Biochemist: The target, the protein component of ribonuclease P from Synergistales, presents exposed hydrophobic side chains amid many arginines and lysines. How does a minibinder cover the greasy parts while accommodating all that charge?

The target sequence is MRLRRREEFDLLFREGKRARGAYVRMLYIKAPEGTGTRIGVAVGKRQGKSCVRNRGRRLLKEAARRLLPWLKEDYWIVLQLSSAGLTKGARDIYFDMADLWRREGLMRADWPGADFTPWTKGEENE

The starting 69-residue binder is SLRRELYKVYDEIYEKFKKGEAAEVTVRGEEFIAYKDEDAKSEKDIEWNVFVIAYVIYMDLADMGLDNQ

Backbone model:
């Protein structure tokens, strides 16, 4: 393991904050200034077969993509679905993640709040 | 320590992902299978993907009470 990777790894062990909503688990740090934002998603073997894991990653990525424009700068965030989240849809995961990020103070002041209206039935513009 | 075990797991998974292979690892007696994110294209993206997986393993172990302190 390269020295830089070890130092980054150690930072998450020392400074990482764990938080969870009903469906989304999160580990995050305020990264060193200027490093940029990194968001990662993963599903471990305890979260089912490959098709279930692939769906779980997509749900997490889509929810994070919707929130990313309002995320405060220089955070590294790791996201995983809890077992309860494996049976939920995109709307449920999005609102759970949005509430989680709001509660942890990750959202910028100009965030208009959680909004999933573009995905609701009857939405005309994709 | 768990941190040292996760260093070894990181290196193991990284080498497998560079070869385009899944990685099977054991940590604290628990078996995990790590799959490369299809979106991780560069070496830097692969490093980040493996880093994320190591943390997911950590979170899973913590939920099982296997993170010891």

Structural biologist: Every structure and outcome here is computed, with no affinity measurement behind it. Each variant is built on the best design so far, the reference, and compared with it.

Biochemist: Binder Glu47, in helix 2, rests against target Arg5. What does p.Glu47Tyr do?

Structural biologist: Predicted affinity falls. Tyrosine keeps that contact and hydrogen-bonds to the arginine, but binder Leu6 and Val52 lose some packing, which may outweigh the gain.

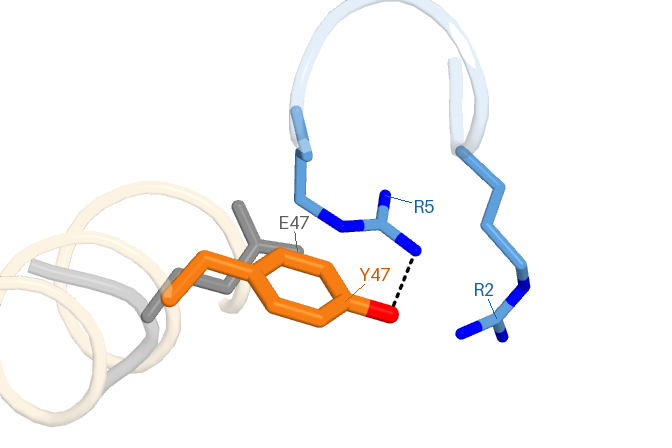
The p.Glu47Tyr swap, with the old side chain gray, the new one orange, and target Arg2 and Arg5 blue. Each close-up shows one of several predicted models, with close polar atoms joined by dashes; the discussion ignores those that don't recur across predictions.

Biochemist: What about p.Tyr7Phe, p.Trp48Met and p.Val56Ala together? Tyr7 touches target Met1, Arg6 and Phe9 and hydrogen-bonds to Asp10; Trp48 covers target Arg38, Ile39 and Gly40; Val56 meets target Ala42 and Gln80.

Structural biologist: This is a far poorer predicted binder. No reliable binding arrangement emerges, so the loss cannot be traced to any contact or single swap.

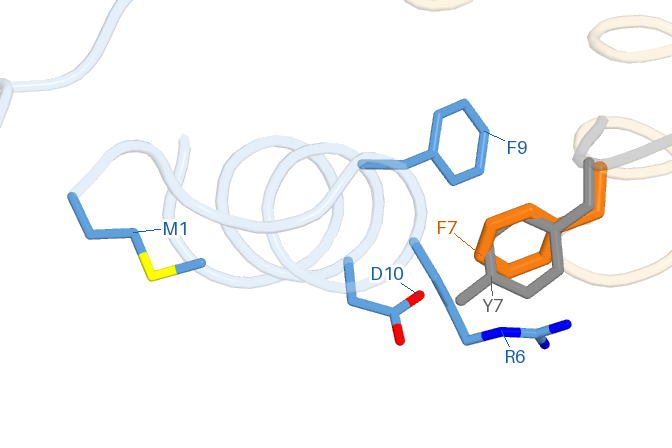
The p.Tyr7Phe swap with target Met1, Arg6, Phe9 and Asp10.

Biochemist: Binder Trp48 also hydrogen-bonds to the backbone of target Ile39. How does p.Trp48Phe fare?

Structural biologist: The calculation disfavors it. Phenylalanine still meets target Arg38 and Ile39, but loses Gly40 and lacks the indole NH for that bond, probably weakening its hold on the strand.

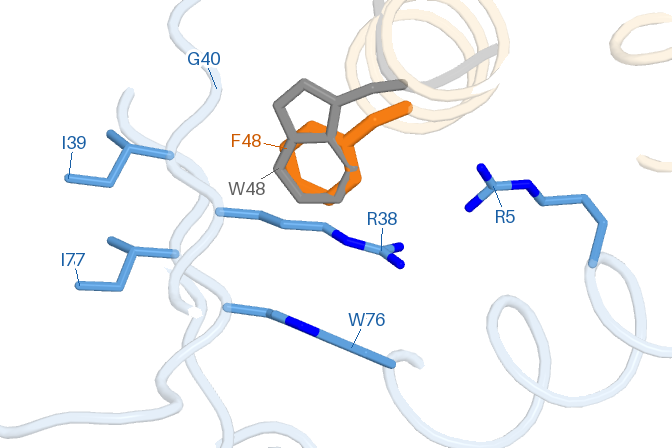
The p.Trp48Phe swap with target Arg38, Ile39 and Gly40.

Biochemist: Binder Asp63, in helix 2, forms salt bridges with target Arg20 and Arg25. And p.Asp63Glu?

Structural biologist: Predicted affinity is lower. Only the Arg25 bridge survives, and binder Tyr55 loses its hydrogen bonds to the target backbone. The extra methylene may disturb how this particular helix sits.

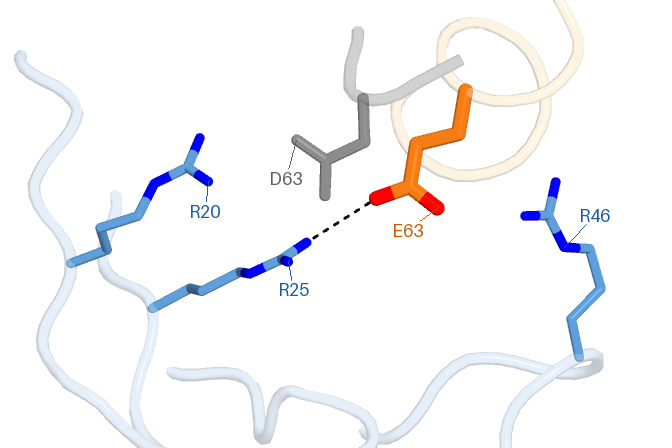
The p.Asp63Glu swap with target Arg20, Arg25 and Arg46.

Biochemist: Consider p.Arg3Asn, p.Tyr14Trp and p.Val52Gly. In helix 1, Arg3 pairs with target Asp10 and touches Phe13, while Tyr14 has no stable partner. Val52, in helix 2, sits against target Gly40, Val41 and Val78.

Structural biologist: Together they are expected to reduce affinity. The binder shifts and its Trp14 reaches target Arg5, but the asparagine and glycine only graze the surface. Lost packing and charge pairing could both contribute.

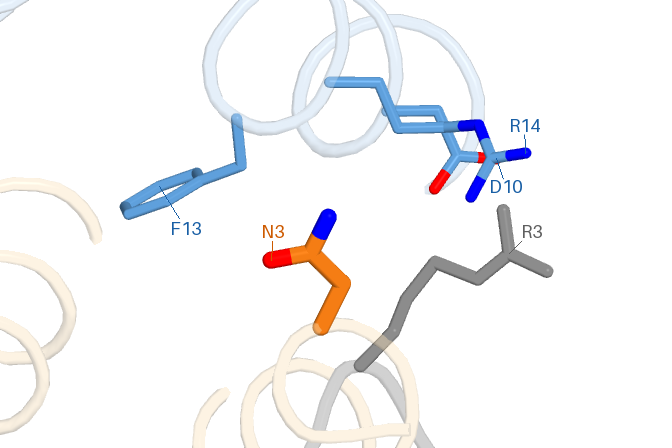
The p.Arg3Asn swap with target Asp10, Phe13 and Arg14.

Biochemist: Binder Tyr10, in helix 1, leans on target Met1. What happens with p.Tyr10Met?

Structural biologist: It is a poorer predicted binder. The new side chain trades target Met1 for Phe9, and binder Leu6, Tyr35 and Phe51 lose contacts, suggesting a looser fit.

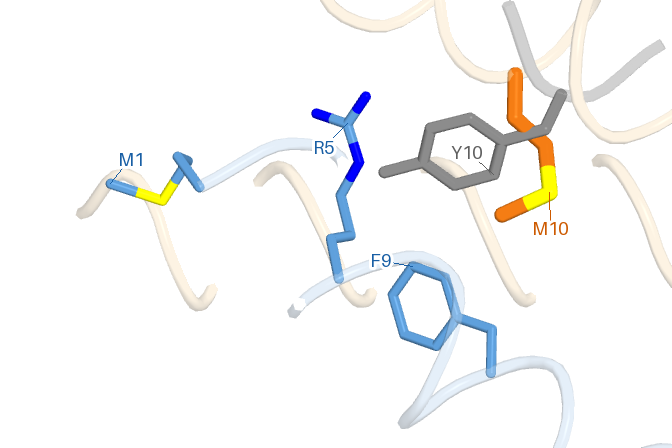
The p.Tyr10Met swap with target Met1, Arg5 and Phe9.

Biochemist: And p.Tyr10Ile, at that same contact with target Met1?

Structural biologist: Predicted affinity is essentially unchanged, so the reference stays. Isoleucine reaches both target Met1 and Phe9, which suggests an aromatic ring is dispensable here.

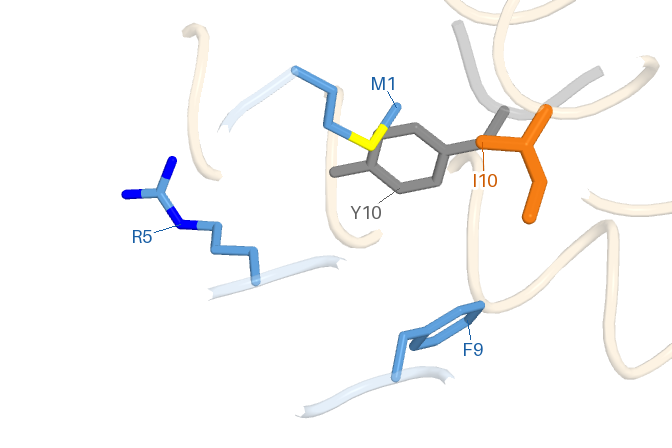
The p.Tyr10Ile swap with target Met1, Arg5 and Phe9.

Biochemist: Take p.Leu6Val, p.Asp11His and p.Phe32Ile. In helix 1, Leu6 contacts target Phe9 and Phe13, and Asp11 hydrogen-bonds to the target Met1 backbone. Phe32, in strand 2, brushes target Lys45.

Structural biologist: Predicted affinity falls. The binder moves, and isoleucine settles against target Lys45, but valine and histidine hardly reach the target. A loosened helix 1 is plausible, though no swap is isolated.

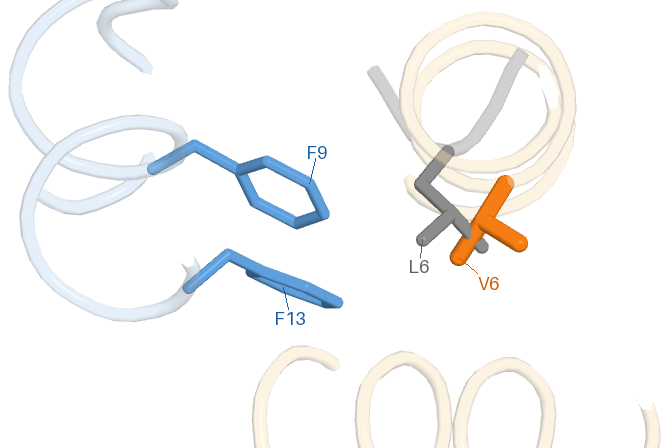
The p.Leu6Val swap with target Phe9 and Phe13.

Biochemist: What about p.Trp48Met alone, replacing the ring over target Arg38, Ile39 and Gly40?

Structural biologist: It is disfavored by the calculation. Methionine only skims those residues and loses the backbone hydrogen bond. A flexible chain probably covers this strand less well than a flat ring.

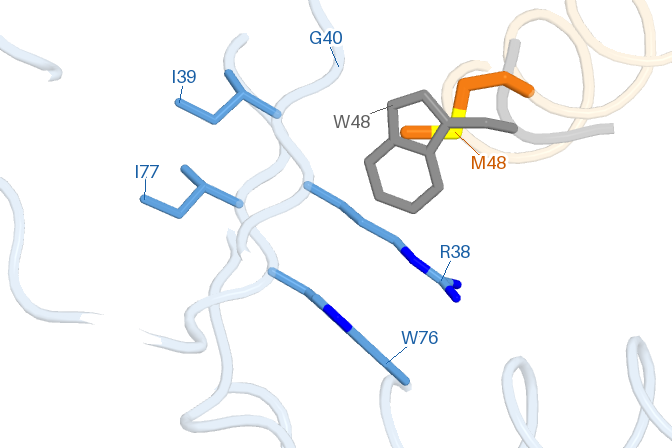
The p.Trp48Met swap with target Arg38, Ile39 and Gly40.

Biochemist: Binder Glu31, in strand 2, has no lasting target contact. Does p.Glu31Asp matter?

Structural biologist: Predicted affinity holds level, and the swap is not kept. Its backbone hydrogen-bonds to target Lys45, and binder Glu47 pairs with target Arg2, but competition from water may leave little net gain.

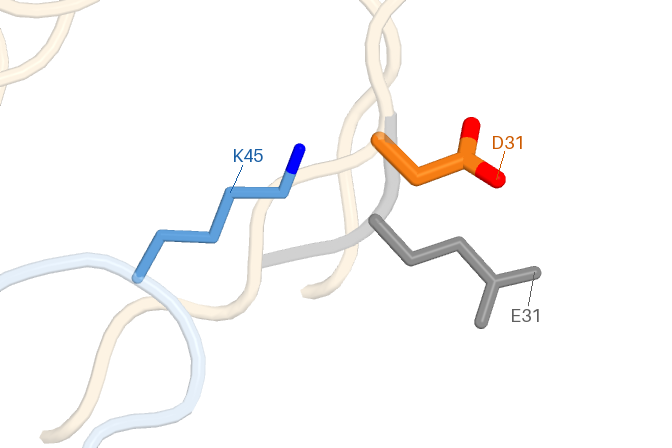
The p.Glu31Asp swap with target Lys45.

Biochemist: Back at binder Tyr10, against target Met1, what does p.Tyr10Gln give?

Structural biologist: A poorer predicted binder. Like methionine, glutamine touches target Phe9 but lets go of Met1. Isoleucine holds both, so that contact may matter in this reference.

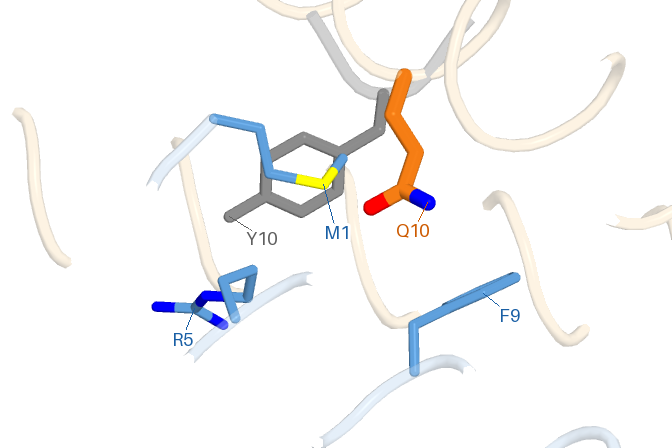
The p.Tyr10Gln swap with target Met1, Arg5 and Phe9.

Biochemist: Now p.Trp48Phe, p.Phe51Leu and p.Tyr55Met, all in helix 2. Trp48 covers the target strand around Ile39, and Phe51 touches target Glu8, Phe9 and Leu12. Tyr55 contacts target Phe9, Leu12, Phe13, Leu27 and Val78, hydrogen-bonding to the phenylalanines' backbones.

Structural biologist: Predicted affinity rises sharply, and this becomes the reference. Phe48 covers target Arg38, Ile39 and Gly40; Leu51 meets target Arg5, Phe9 and Leu12; Met55 nestles among target Phe9, Leu12, Leu27 and Val78. Binder Met59 and Ala62 also gain contacts with target Met26 and Arg18, respectively.

Smaller hydrophobic side chains may let the helix seat more closely, despite the lost hydrogen bonds. Since p.Trp48Phe alone is disfavored, the gain presumably needs one or both accompanying swaps.

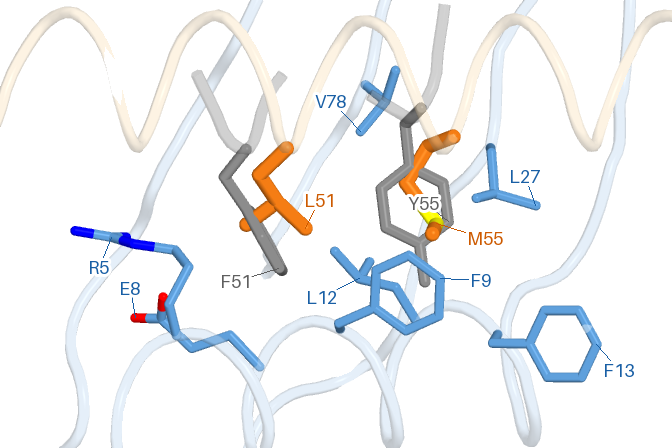
The p.Tyr55Met and p.Phe51Leu swaps with target Phe9, Leu12, Phe13, Leu27 and Val78.

Biochemist: From there, what about p.Tyr7Asn, p.Lys36Trp and p.Asp37Glu? Tyr7 touches target Arg6 and Phe9 and hydrogen-bonds to Asp10. In the binder's loop, Lys36 grazes target Arg57, while Asp37 touches that arginine and pairs with target Lys61.

Structural biologist: Predicted affinity is lower. Asparagine retains only target Phe9, tryptophan finds no steady partner, and glutamate moves the salt bridge to target Arg57. Any of these could be responsible.

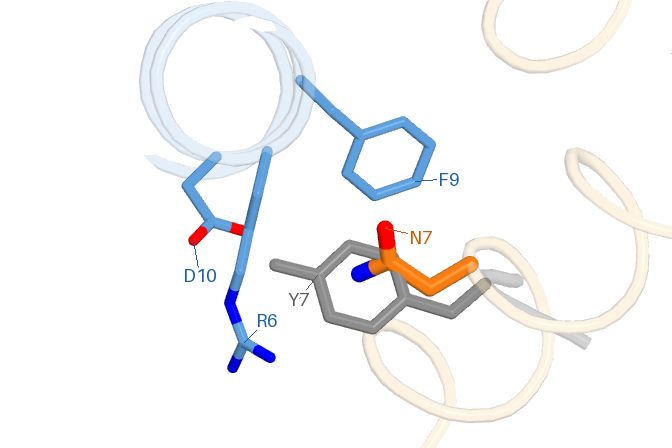
The p.Tyr7Asn swap with target Arg6, Phe9 and Asp10.

Biochemist: Binder Asp63 still bridges target Arg20 and Arg25. How does p.Asp63Glu fare on this reference?

Structural biologist: The calculation finds little difference, so aspartate stays. Glutamate now keeps both bridges, suggesting that tolerance of its length depends on the rest of the helix.

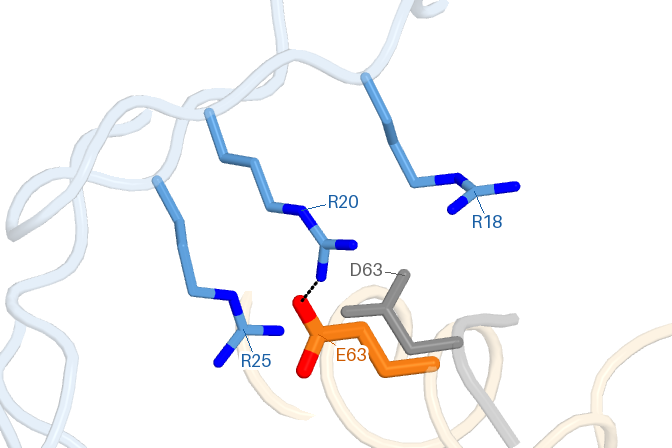
The p.Asp63Glu swap with target Arg18, Arg20 and Arg25.

Biochemist: Binder Asp39, in the loop, pairs with target Lys61. And p.Asp39Val?

Structural biologist: That is expected to reduce affinity. Valine makes no stable target contact, so the missing salt bridge is the likely cost.

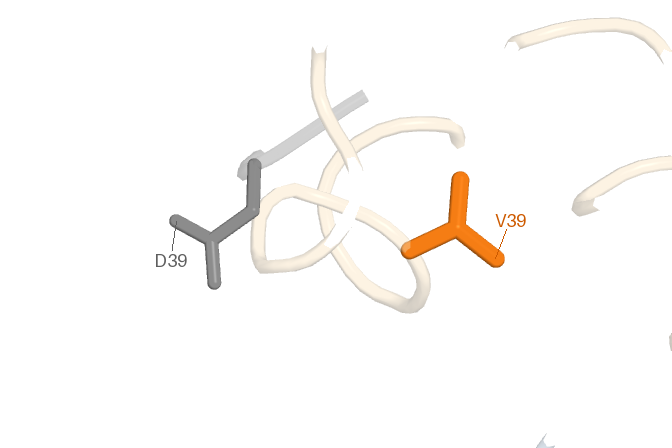
The p.Asp39Val swap, with the old binder overlaid on the new pose and no target residue near enough to draw.

Biochemist: What about p.Lys36Asp, reversing a charge that just brushes target Arg57?

Structural biologist: Predicted affinity drops. Aspartate also only brushes the arginine, and binder Asp37 loses its contact there. Another acid might unsettle this already acidic loop.

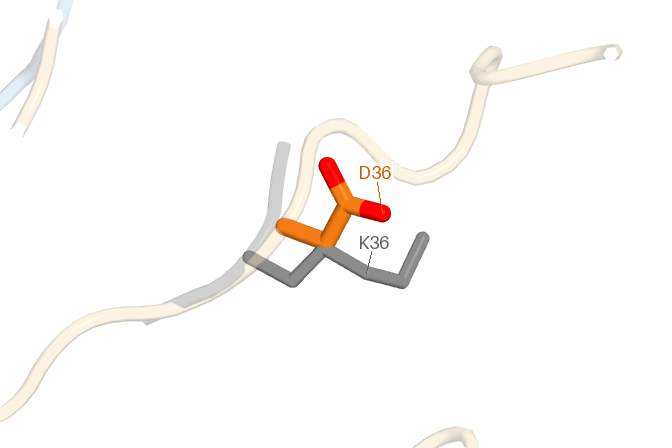
The p.Lys36Asp swap, with no target residue near enough to draw.

Biochemist: Binder Val50, in helix 2, has no steady contact with the target. What does p.Val50Ala do?

Structural biologist: It gives a better predicted binder and becomes the reference. Alanine has no steady partner either. Binder Tyr10 gains target Phe9, while binder Tyr7 loses its hydrogen bond to target Asp10. The contacts don't explain the gain, which may be indirect.

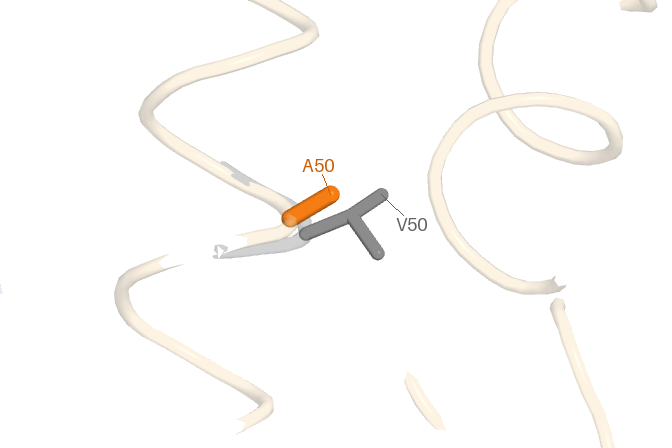
The p.Val50Ala swap, with no target residue near enough to draw.

Biochemist: And p.Glu38Thr, p.Leu51Trp and p.Asp63Glu together? Glu38, in the loop, skims target Asn54; Leu51 contacts target Phe9 and Leu12; Asp63 bridges target Arg20 and Arg25.

Structural biologist: The calculation strongly disfavors them. Threonine remains peripheral, glutamate keeps the bridges, and tryptophan adds target Val78. However, binder Tyr10 and Met55 lose packing, and binder Glu47 loses its salt bridge to target Arg5. The bulky indole may wedge the surfaces apart, though its effect is not isolated.

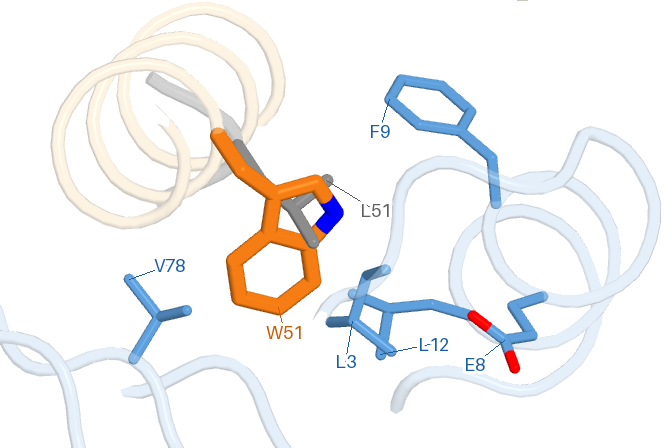
The p.Leu51Trp swap with target Phe9, Leu12 and Val78.

Biochemist: Binder Phe48 lies across target Arg38, Ile39 and Gly40. What about p.Phe48Leu?

Structural biologist: Predicted affinity is lower. Leucine scarcely reaches target Arg38 and Ile39, again suggesting that this strand suits a broad aromatic face.

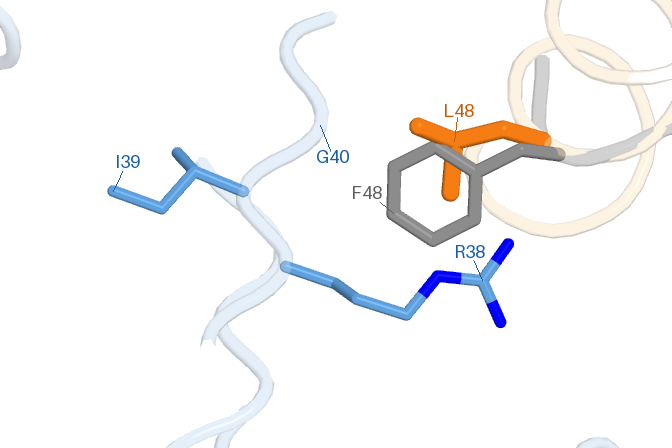
The p.Phe48Leu swap with target Arg38, Ile39 and Gly40.

Biochemist: Which design comes out best overall?

Structural biologist: The one carrying p.Trp48Phe, p.Val50Ala, p.Phe51Leu and p.Tyr55Met. It is a far better predicted binder than the start, with a confidently modelled interface.

Its sequence is SLRRELYKVYDEIYEKFKKGEAAEVTVRGEEFIAYKDEDAKSEKDIEFNALVIAMVIYMDLADMGLDNQ

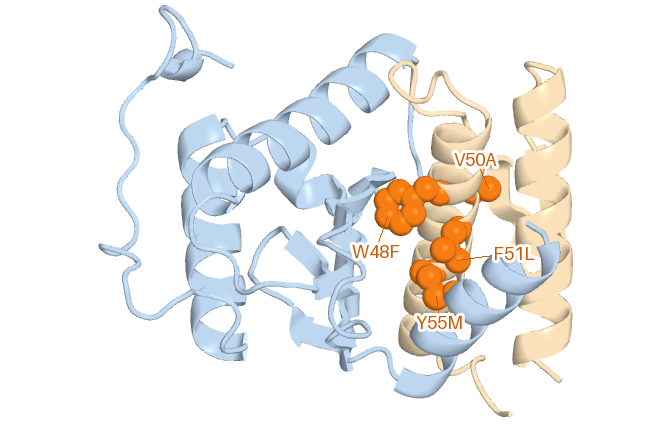
The whole final complex, with the target pale blue, the binder pale orange and side chains that differ from the start as orange spheres.

Biochemist: So what does this target want from a binder?

Structural biologist: The predictions favor a hydrophobic face on helix 2: an aromatic ring at 48 over target Arg38 to Gly40, valine at 52 beside it, and leucine at 51 combined with methionine at 55 against target Phe9 and Leu12. Alanine is preferred to valine at 50, away from direct contact. In helix 1, binder Leu6, Tyr7 and Tyr10 close around target Phe9, while binder Arg3 pairs with target Asp10.

Around that core, the predictions favor acids placed to reach a partner: binder Asp37 and Asp39 at target Lys61, binder Asp63 at target Arg20 and Arg25, and binder Asp11 and Glu47 at target Arg5. They disfavor losing the ring at 48, removing the acid at 39 or 47, adding one at 36, and placing methionine or glutamine at 10. Trimming helix 1's contact residues or putting tryptophan at 51 also looks unfavorable, though that evidence comes only from combined swaps.